# Mutating an antibody Fv against a DUF6916 protein

The target was a DUF6916 domain-containing protein from Chloroflexota.

Target sequence: MLDKMTKDSFEPYVNQIFNLDLDGQGLVPLQLTSVVSHPAYSGYQRAAPEGATLRQEGFTLTFRGPTRPALPQRMYNLAHESIGKLDMIFLVPVGEDGHGRIYEAVFN

Starting Fv, with heavy (HC) and light (LC) chains each numbered sequentially: VH: QVQLLQSGAELVRPGSSVKISCKASGYTFTDHYMHWVKQRPGQGLEWIGQIDPEKGKTHYNGNFRDKATLTADKSSSTAYMHLSSLTSEDSAVYFCARFLSLKNALDYWGQGTLVTVSA VL: DIQMTQSPASLSVSVGETVTITCRASENIFIMLIWYQQKQGKSPQLLVYAASKLADGVPSRFSGSGSGTQYSLKINSLQSEDFGSYYCQHYEYQALTFGAGTKLEIK

Modelled complex:
Amino acid sequence: MLDKMTKDSFEPYVNQIFNLDLDGQGLVPLQLTSVVSHPAYSGYQRAAPEGATLRQEGFTLTFRGPTRPALPQRMYNLAHESIGKLDMIFLVPVGEDGHGRIYEAVFN
Amino acid sequence: QVQLLQSGAELVRPGSSVKISCKASGYTFTDHYMHWVKQRPGQGLEWIGQIDPEKGKTHYNGNFRDKATLTADKSSSTAYMHLSSLTSEDSAVYFCARFLSLKNALDYWGQGTLVTVSA
Amino acid sequence: DIQMTQSPASLSVSVGETVTITCRASENIFIMLIWYQQKQGKSPQLLVYAASKLADGVPSRFSGSGSGTQYSLKINSLQSEDFGSYYCQHYEYQALTFGAGTKLEIK
């Protein structure tokens, strides 16, 4: 499921809440704040005979969540009301501001 | 059918203690945290604390840390709250309530236990 | 700790009227707001979770809304069985915070 997703799979749901299931300790709400495309992590493009590129473009999801709990860097299971289950999402805490904690999930 | 059945009303003297029970049925007791809530007559709801009935781990409202002690007995599917050093401020109805983690909410409540502390 | 400010403290209304009760959080709670109904002499009952989702068996005349720090519970076409107290609640990882409550009295 996740391997078929693209930037367009998430872009309609910017500003919406994704719920992180904290193993029976409740749901942690994460607001999707942006979806930004980027070249795949390899940075390498393989030239085809006609110059076509075969790499899939990557993208990064940015989330804002509450100040408590502080989520450590690990794999989490998320869900969205329209998308459904998003299992094994690797979240990286990247900072906090006056409005919550900021996390990124990179898809390469 | 989920039920939380609490022990009966208590009339006690200042300085004493009480232990309130909350027997769970109709679900797997160890799958859900149990919360306790205080309500003084004519007043609102005040959260006391929670317990993980599987591991016995607790968290308390700071106002109750030296007042309430939460325990659970897995074999009888029963949660307990011990209140110590009772004063008139402890006269209230006390509820147990089951936490449903998928909703972040207390979905089933006990019937309440009235504690009256009388000089 | 997050503080929940609930208003009004009490309200007298007639059957058939529309009622709105508000709850303000001291910081963004990301729609993690719960509403309970407590009829006189009874235990509280779950009414709304996730700000806007009705618990099982709750009539459609109840609705929750809000985001950020501002949340509301609306009762359309009030019925006589709706009188009682209403509480908002926020779950802050391992801890709960209740609003002070709103007593709804039927004229």
């Amino acid at each position: 499921m996740l391997d078929k997703m693209t930037k367009d799979s998430f872009e309609p749901y910017v500003n919406q809440i994704f719920n992180l299931d904290l193993d029976g300790q409740g749901l942690v709400p994460l607001q999707l704040t942006s979806v930004v495309s980027h070249p795949a992590y390899s940075g390498y493009q393989r030239a085809a005979p006609e110059g076509a590129t075969l790499r899939q473009e990557g993208f990064t999801l940015t989330f804002r969540g509450p100040t408590r709990p502080a989520l450590p860097q690990r794999m989490y299971n998320l869900a969205h009301e329209s998308i459904g289950k998003l299992d094994m999402i690797f979240l990286v805490p990247v900072g906090e501001d006056g409005h919550g904690r900021i996390y990124e999930a990179v898809f390469n | 059918q989920v039920q939380l059945l609490q022990s009966g009303a208590e009339l006690v003297r200042p300085g004493s203690s009480v232990k309130i029970s909350c027997k769970a049925s109709g679900y797997t007791f160890t799958d859900h945290y149990m919360h306790w809530v205080k309500q003084r007559p004519g007043q609102g709801l005040e959260w006391i604390g929670q317990i993980d009935p599987e591991k016995g781990k607790t968290h308390y409202n700071g106002n109750f840390r030296d007042k309430a002690t939460l325990t659970a007995d897995k074999s009888s599917s029963t949660a307990y709250m011990h209140l110590s050093s009772l004063t008139s401020e402890d006269s209230a109805v006390y509820f147990c309530a089951r936490f449903l983690s998928l909703k972040n909410a207390l979905d089933y409540w006990g019937q309440g236990t009235l504690v009256t502390v009388s000089a | 700790d997050i503080q929940m400010t609930q208003s009004p403290a009490s309200l007298s209304v007639s059957v058939g009227e529309t009622v709105t009760i508000t709850c303000r959080a001291s910081e963004n709670i990301f729609i993690m707001l719960i509403w309970y109904q407590q009829k006189q002499g009874k235990s509280p009952q779950l009414l709304v979770y996730a700000a806007s989702k009705l618990a099982d068996g709750v009539p459609s005349r109840f609705s929750g809304s809000g985001s950020g720090t501002q949340y509301s519970l609306k009762i359309n076409s009030l019925q006589s069985e709706d009188f009682g107290s209403y509480y908002c609640q926020h779950y802050e990882y391992q801890a709960l915070t209740f609003g002070a409550g709103t007593k709804l009295e039927i004229k």

All structures and mutational effects described here were computed rather than measured.

## Trial 1: HC Y33H + LC Y91S + LC Y93R

HC Y33 grazed target G24 and Q25, and LC Y91 hydrogen-bonded to the Q25 backbone. LC Y93 lay against target L22, Q25 and P69 and also bonded to Q25. Replacing all three tyrosines was predicted to impair binding severely relative to the parent, the best design so far. No reliable complex emerged, perhaps because so much aromatic surface had gone.

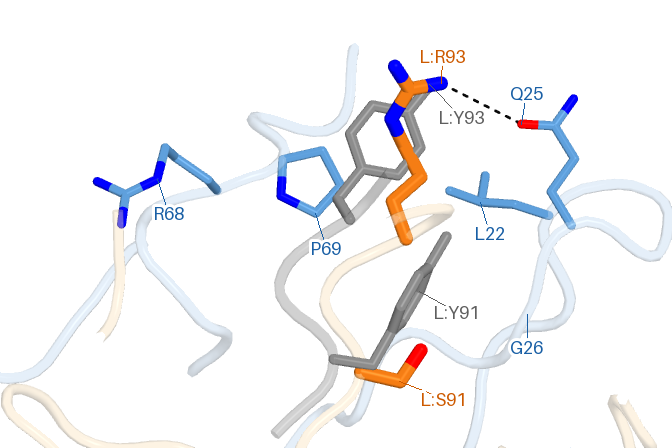
LC Y93R and LC Y91S near target L22, Q25 and P69, with old side chains gray, new ones orange and target residues blue. Dashes in these pictures mark polar contacts in a single prediction; the text goes by what most predictions agree on, which may be fewer bonds.

## Trial 2: LC E27Y + LC F30S + LC Y93N

LC E27 brushed target T67, LC F30 covered I17, P29 and R64 to P66, and LC Y93 met L22, Q25 and P69. The variant was predicted to bind far more weakly and could not be placed with confidence. Trading two well-seated rings for small polar groups was a plausible cause, though no mutation was isolated.

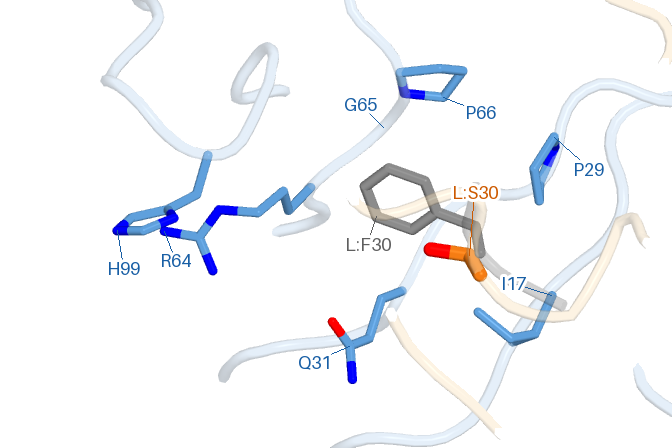
LC F30S superposed on the parent's pose, near target I17, P29, R64 and P66.

## Trial 3: HC F99S

HC F99, in CDR-H3, rested on target G26. Serine here was predicted to destabilize the complex greatly, and the binding orientation became uncertain. Glycine leaves its backbone exposed for a flat ring to cover, and serine was probably too small and polar for that role.

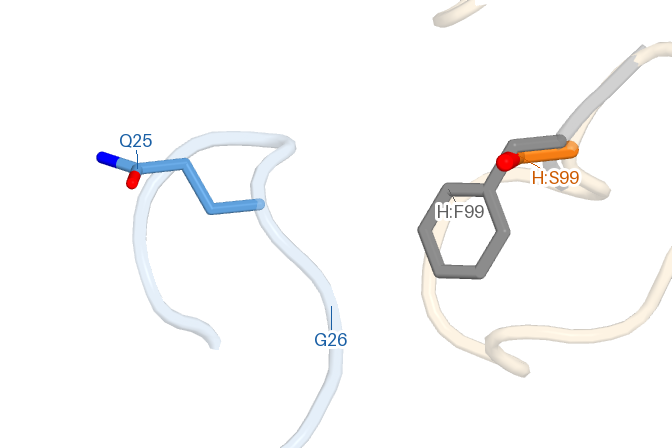
HC F99S superposed on the parent's pose, beside target Q25 and G26.

## Trial 4: LC I29V

LC I29, in CDR-L1, made only glancing contact with target P29. Shortening it to valine was predicted to improve binding, and this variant became the parent. Valine stayed just as marginal, while LC Y91 gained packing against target Q25. A small adjustment of the loops was possible, but the contacts at position 29 did not explain the gain.

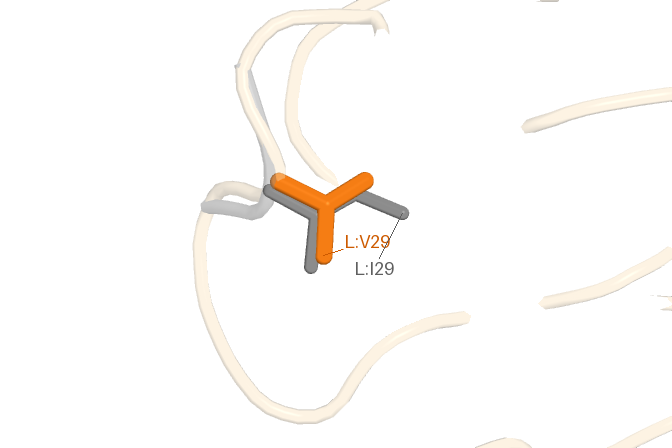
LC I29V, with no target residue near enough to draw.

## Trial 5: HC L102M + HC N104K + LC K53Q

HC L102 skimmed target D21 and L27, HC N104 lay against L27 and hydrogen-bonded to its backbone, and LC K53 formed a salt bridge with target E81. Much weaker binding was predicted for the combination, which gave no dependable structure. Glutamine lacks the charge for the salt bridge, and lysine probably could not reproduce the backbone bond, so either could have contributed.

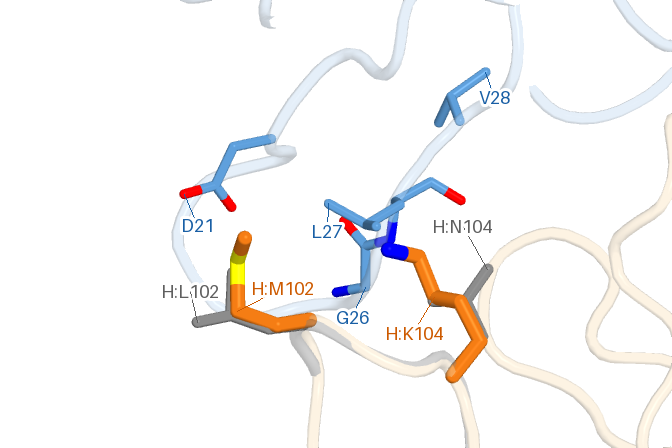
HC N104K and HC L102M overlaid on the parent's pose, with target D21, G26, L27 and V28.

## Trial 6: HC N104D + LC F30V + LC I31V

HC N104 held the target L27 backbone, LC F30 spanned I17, P29, Q31 and R64 to P66, and LC I31 touched I17. Together the mutations were predicted to impair binding heavily. Their contacts could not be assigned. Valine likely covered less of the patch than phenylalanine, and the aspartate side chain lacks asparagine's hydrogen-bond donor, but these effects were not separated.

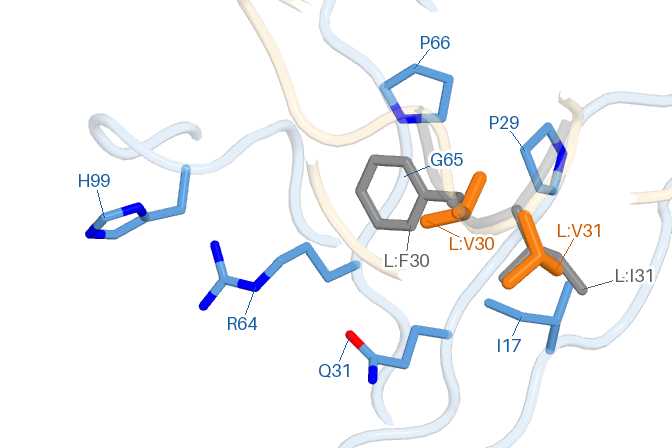
LC F30V and LC I31V overlaid on the parent's pose, near target I17, P29, Q31 and P66.

## Trial 7: HC Y33T

HC Y33, in CDR-H1, only just reached target G24 and Q25. With threonine, the Fv was predicted to bind much more weakly and had no well-defined position on the target. Such light contacts did not account for so large a loss; the ring may also have supported neighboring binder loops.

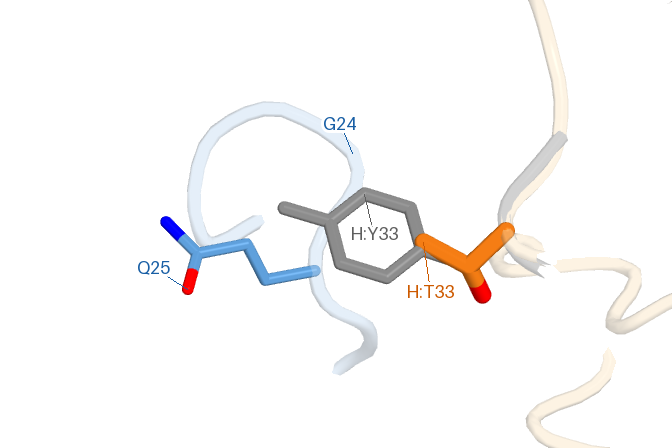
HC Y33T superposed on the parent's pose, beside target G24 and Q25.

## Trial 8: LC Y93F

LC Y93, in CDR-L3, sat against target L22, Q25 and P69, with a hydrogen bond to Q25. Removing its hydroxyl was predicted to destabilize the complex strongly. The ring kept its neighbors, but the bond vanished. So did a salt bridge from LC D1 to target R68, and the packing of LC F30 with target I17 and LC Y91 with Q25. The penalty may have reflected this wider loosening more than the hydrogen bond itself.

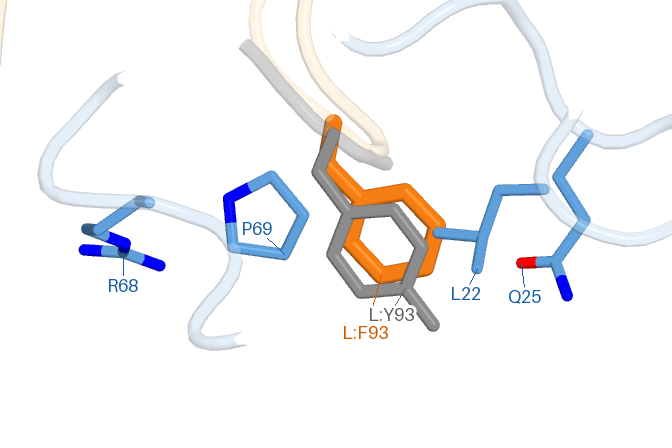
LC Y93F among target L22, Q25, R68 and P69.

## Trial 9: HC F99H

Histidine replaced the HC F99 ring lying over target G26. A large loss of binding was predicted. The Fv shifted, bringing HC H99 against target L27 and letting HC Y33 hydrogen-bond to D21 and the G24 backbone. Meanwhile, HC S101 left target G24 and HC N104 lost its hold on L27. The smaller, more polar ring apparently could not keep CDR-H3 in register.

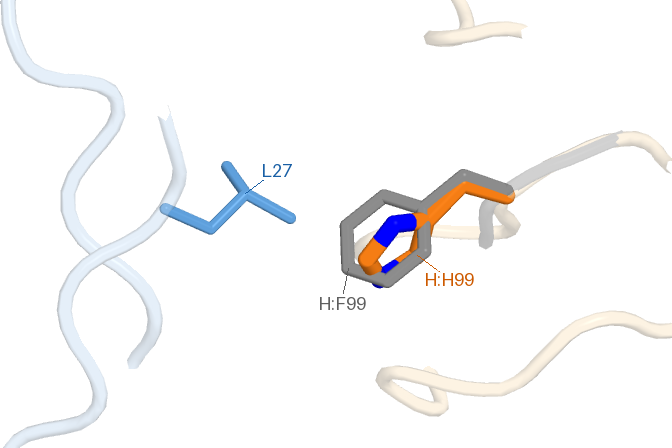
HC F99H beside target L27, with the parent superposed on the new pose.

## Trial 10: HC N104T

HC N104, in CDR-H3, leaned on target L27 and bonded to its backbone. The threonine variant was predicted to bind far more weakly. It merely grazed L27, without the hydrogen bond, and LC Y91 lost its packing with target Q25. The short, branched side chain probably could not reach as far as the amide.

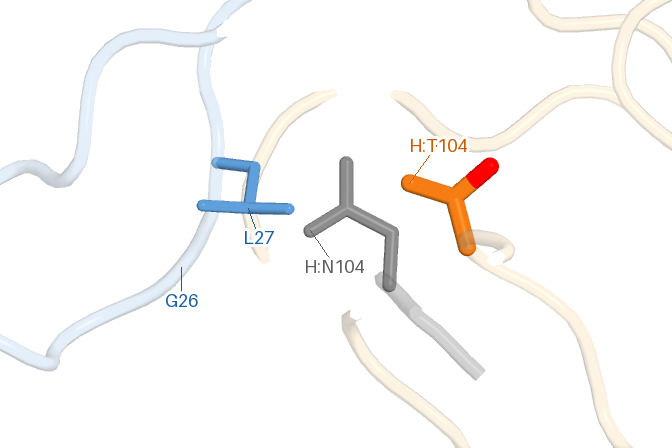
HC N104T next to target G26 and L27.

## Trial 11: LC Y91R

LC Y91, in CDR-L3, lay against target Q25 and hydrogen-bonded to its backbone. Arginine was predicted to impair binding greatly. It contacted target L27 instead, and the salt bridges from LC D1 and LC E92 to target R68 disappeared. A flexible, positively charged chain seemed a poor substitute for the ring beside this uncharged stretch.

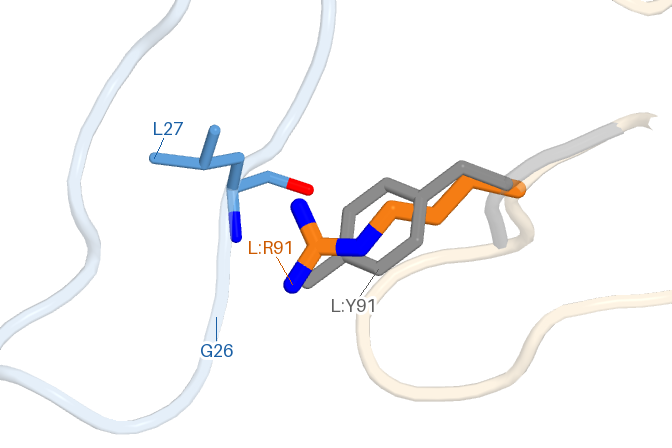
LC Y91R near target G26 and L27, with the parent overlaid on the new pose.

## Trial 12: HC S101G + LC I31R + LC Y91F

HC S101 touched target G24, LC I31 met I17, and LC Y91 bonded to the Q25 backbone. Predicted binding was essentially unchanged, and the parent was retained. LC R31 still lay against target I17, probably through its aliphatic stem, while HC G101 and LC F91 made only faint contacts. Neither LC F91 nor LC Y93 hydrogen-bonded to target Q25. Those bonds thus appeared dispensable here, although opposing effects could have canceled.

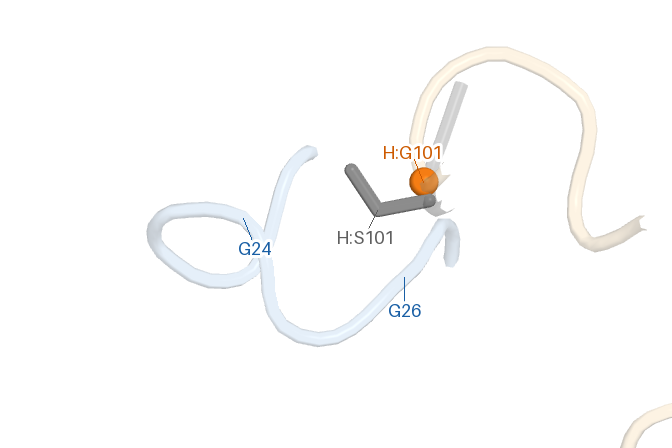
HC S101G beside target G24 and G26.

## Trial 13: LC E92I

LC E92, in CDR-L3, lay alongside target R68 and formed a salt bridge with it. The isoleucine variant was predicted to bind more tightly and was carried forward. LC I92 settled against target V28, P66 and P69. HC Y33 gained packing with target Q25, while LC Y93 lost its hydrogen bond to that residue. Covering the nonpolar patch was probably worth more than the salt bridge, whose partners can also be satisfied by water.

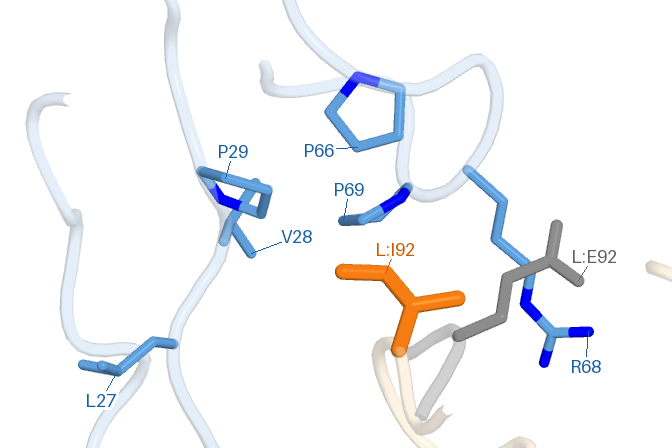
LC E92I among target V28, P66, R68 and P69.

## Trial 14: HC N104S

In the new parent, HC N104 contacted target G26 and L27 and bonded to the L27 backbone. Serine was predicted to destabilize the complex severely. It lost the bond and scarcely reached L27, and LC I92 came away from target V28. As with threonine, a short hydroxyl side chain seemed unable to match the amide's reach and geometry.

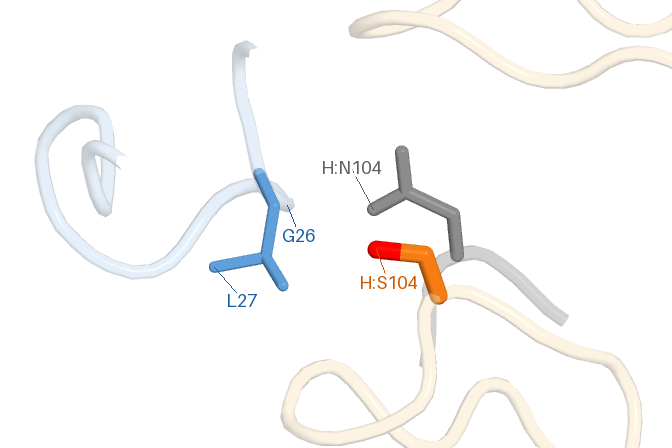
HC N104S next to target G26 and L27.

## Trial 15: HC F99L + LC F30Y + LC I92L

HC F99 covered target G26, LC F30 filled the patch around I17, P29 and P66, and LC I92 met V28, P66 and P69. These conservative mutations were together predicted to weaken binding sharply. The Fv moved: HC L99 had no persistent partner, LC L92 touched target P29, and LC Y30 lay against Q16 and I17, with a backbone hydrogen bond to N19. LC E27, I31 and Y91 also lost interactions. Exact shape likely mattered at one or more of the mutated sites.

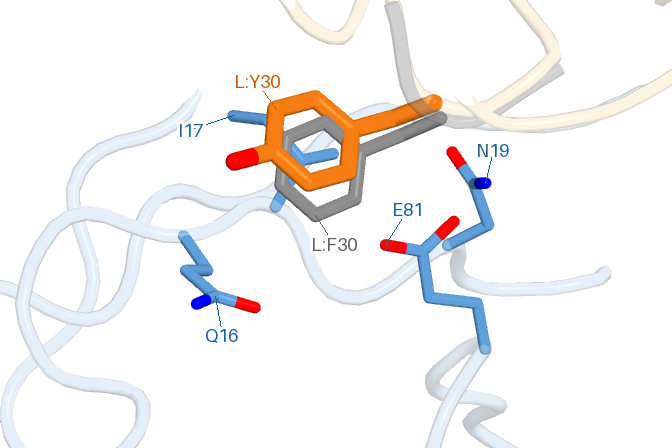
LC F30Y near target Q16, I17 and N19, with the parent superposed on the new pose.

## Trial 16: HC K103L + LC V29I + LC A95L

HC K103 had no lasting contact with the target, LC V29 grazed P29, and LC A95 just reached R68. The set, which reversed trial 4, was predicted to stabilize the complex and became the parent. LC L95 and LC I92 now both pressed against target R68, although LC Q94 lost a hydrogen bond to Q25. HC L103 and LC I29 gained no contacts. Leucine covering the arginine's aliphatic stem was a plausible contributor, but it was never tested alone.

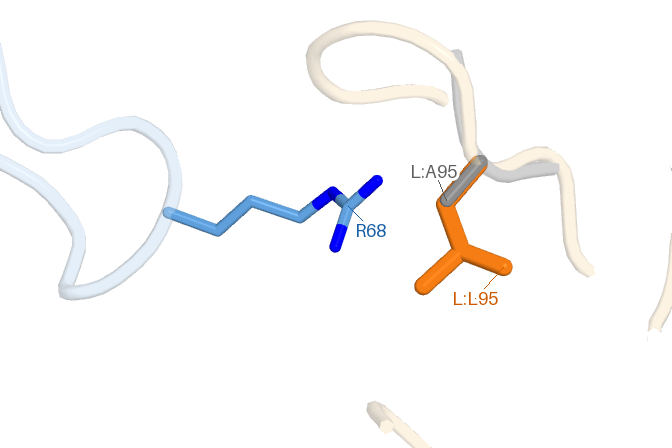
LC A95L beside target R68.

## Trial 17: HC E54K

HC E54, in CDR-H2, did not consistently touch the target. Reversing its charge was predicted to leave binding about the same, so the parent stayed. Lysine found no partner either, suggesting that this position lay outside the interface.

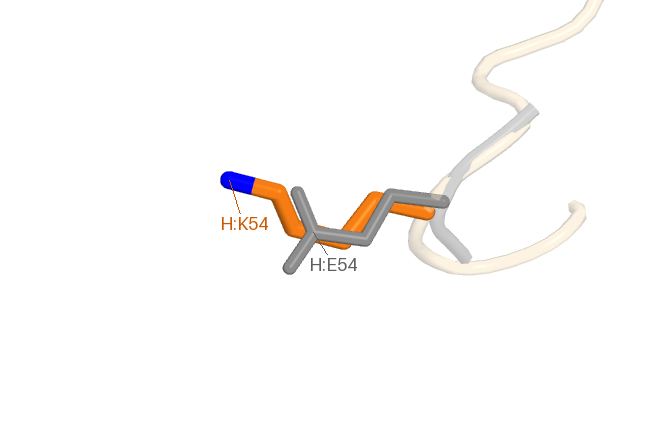
HC E54K, with no target residue close enough to show.

## The final design and what the predictions favored

The best design came from trial 16 and was predicted to bind far more tightly than the starting Fv, with a confidently modelled interface. Because LC position 29 had returned to isoleucine, its net mutations were HC K103L + LC E92I + LC A95L.

Final sequence: VH: QVQLLQSGAELVRPGSSVKISCKASGYTFTDHYMHWVKQRPGQGLEWIGQIDPEKGKTHYNGNFRDKATLTADKSSSTAYMHLSSLTSEDSAVYFCARFLSLLNALDYWGQGTLVTVSA VL: DIQMTQSPASLSVSVGETVTITCRASENIFIMLIWYQQKQGKSPQLLVYAASKLADGVPSRFSGSGSGTQYSLKINSLQSEDFGSYYCQHYIYQLLTFGAGTKLEIK

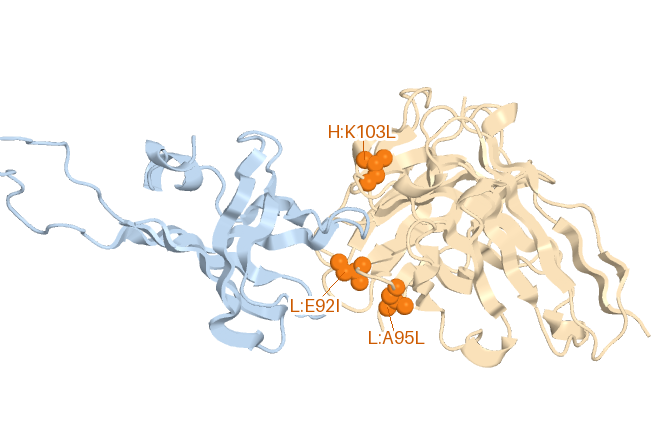
The final complex, with the target pale blue, the binder pale orange and side chains that differ from the start as orange spheres.

Along target G24 to L27, the predictions favored aromatic rings and a well-placed amide. Single mutations supported phenylalanine at HC 99 over G26, asparagine at HC 104 for the L27 backbone, and tyrosine at HC 33 beside G24 and Q25. LC 91 seemed to need a ring, with phenylalanine tolerated in one combination.

On the adjoining surface, they favored close nonpolar packing: isoleucine at LC 92 against target V28, P66 and P69, and tyrosine at LC 93 against L22 and P69. Support for LC F30 over target I17, P29 and P66, LC L95 against R68, and the LC K53 salt bridge to E81 came only from contacts and combined mutations.

The predictions disfavored shrinking the interface aromatics, shortening HC N104, placing arginine at LC 91 and removing the LC Y93 hydroxyl. Even conservative swaps could displace the modelled Fv, whereas HC 54 and, in combination, HC 101 and LC 31 appeared more forgiving.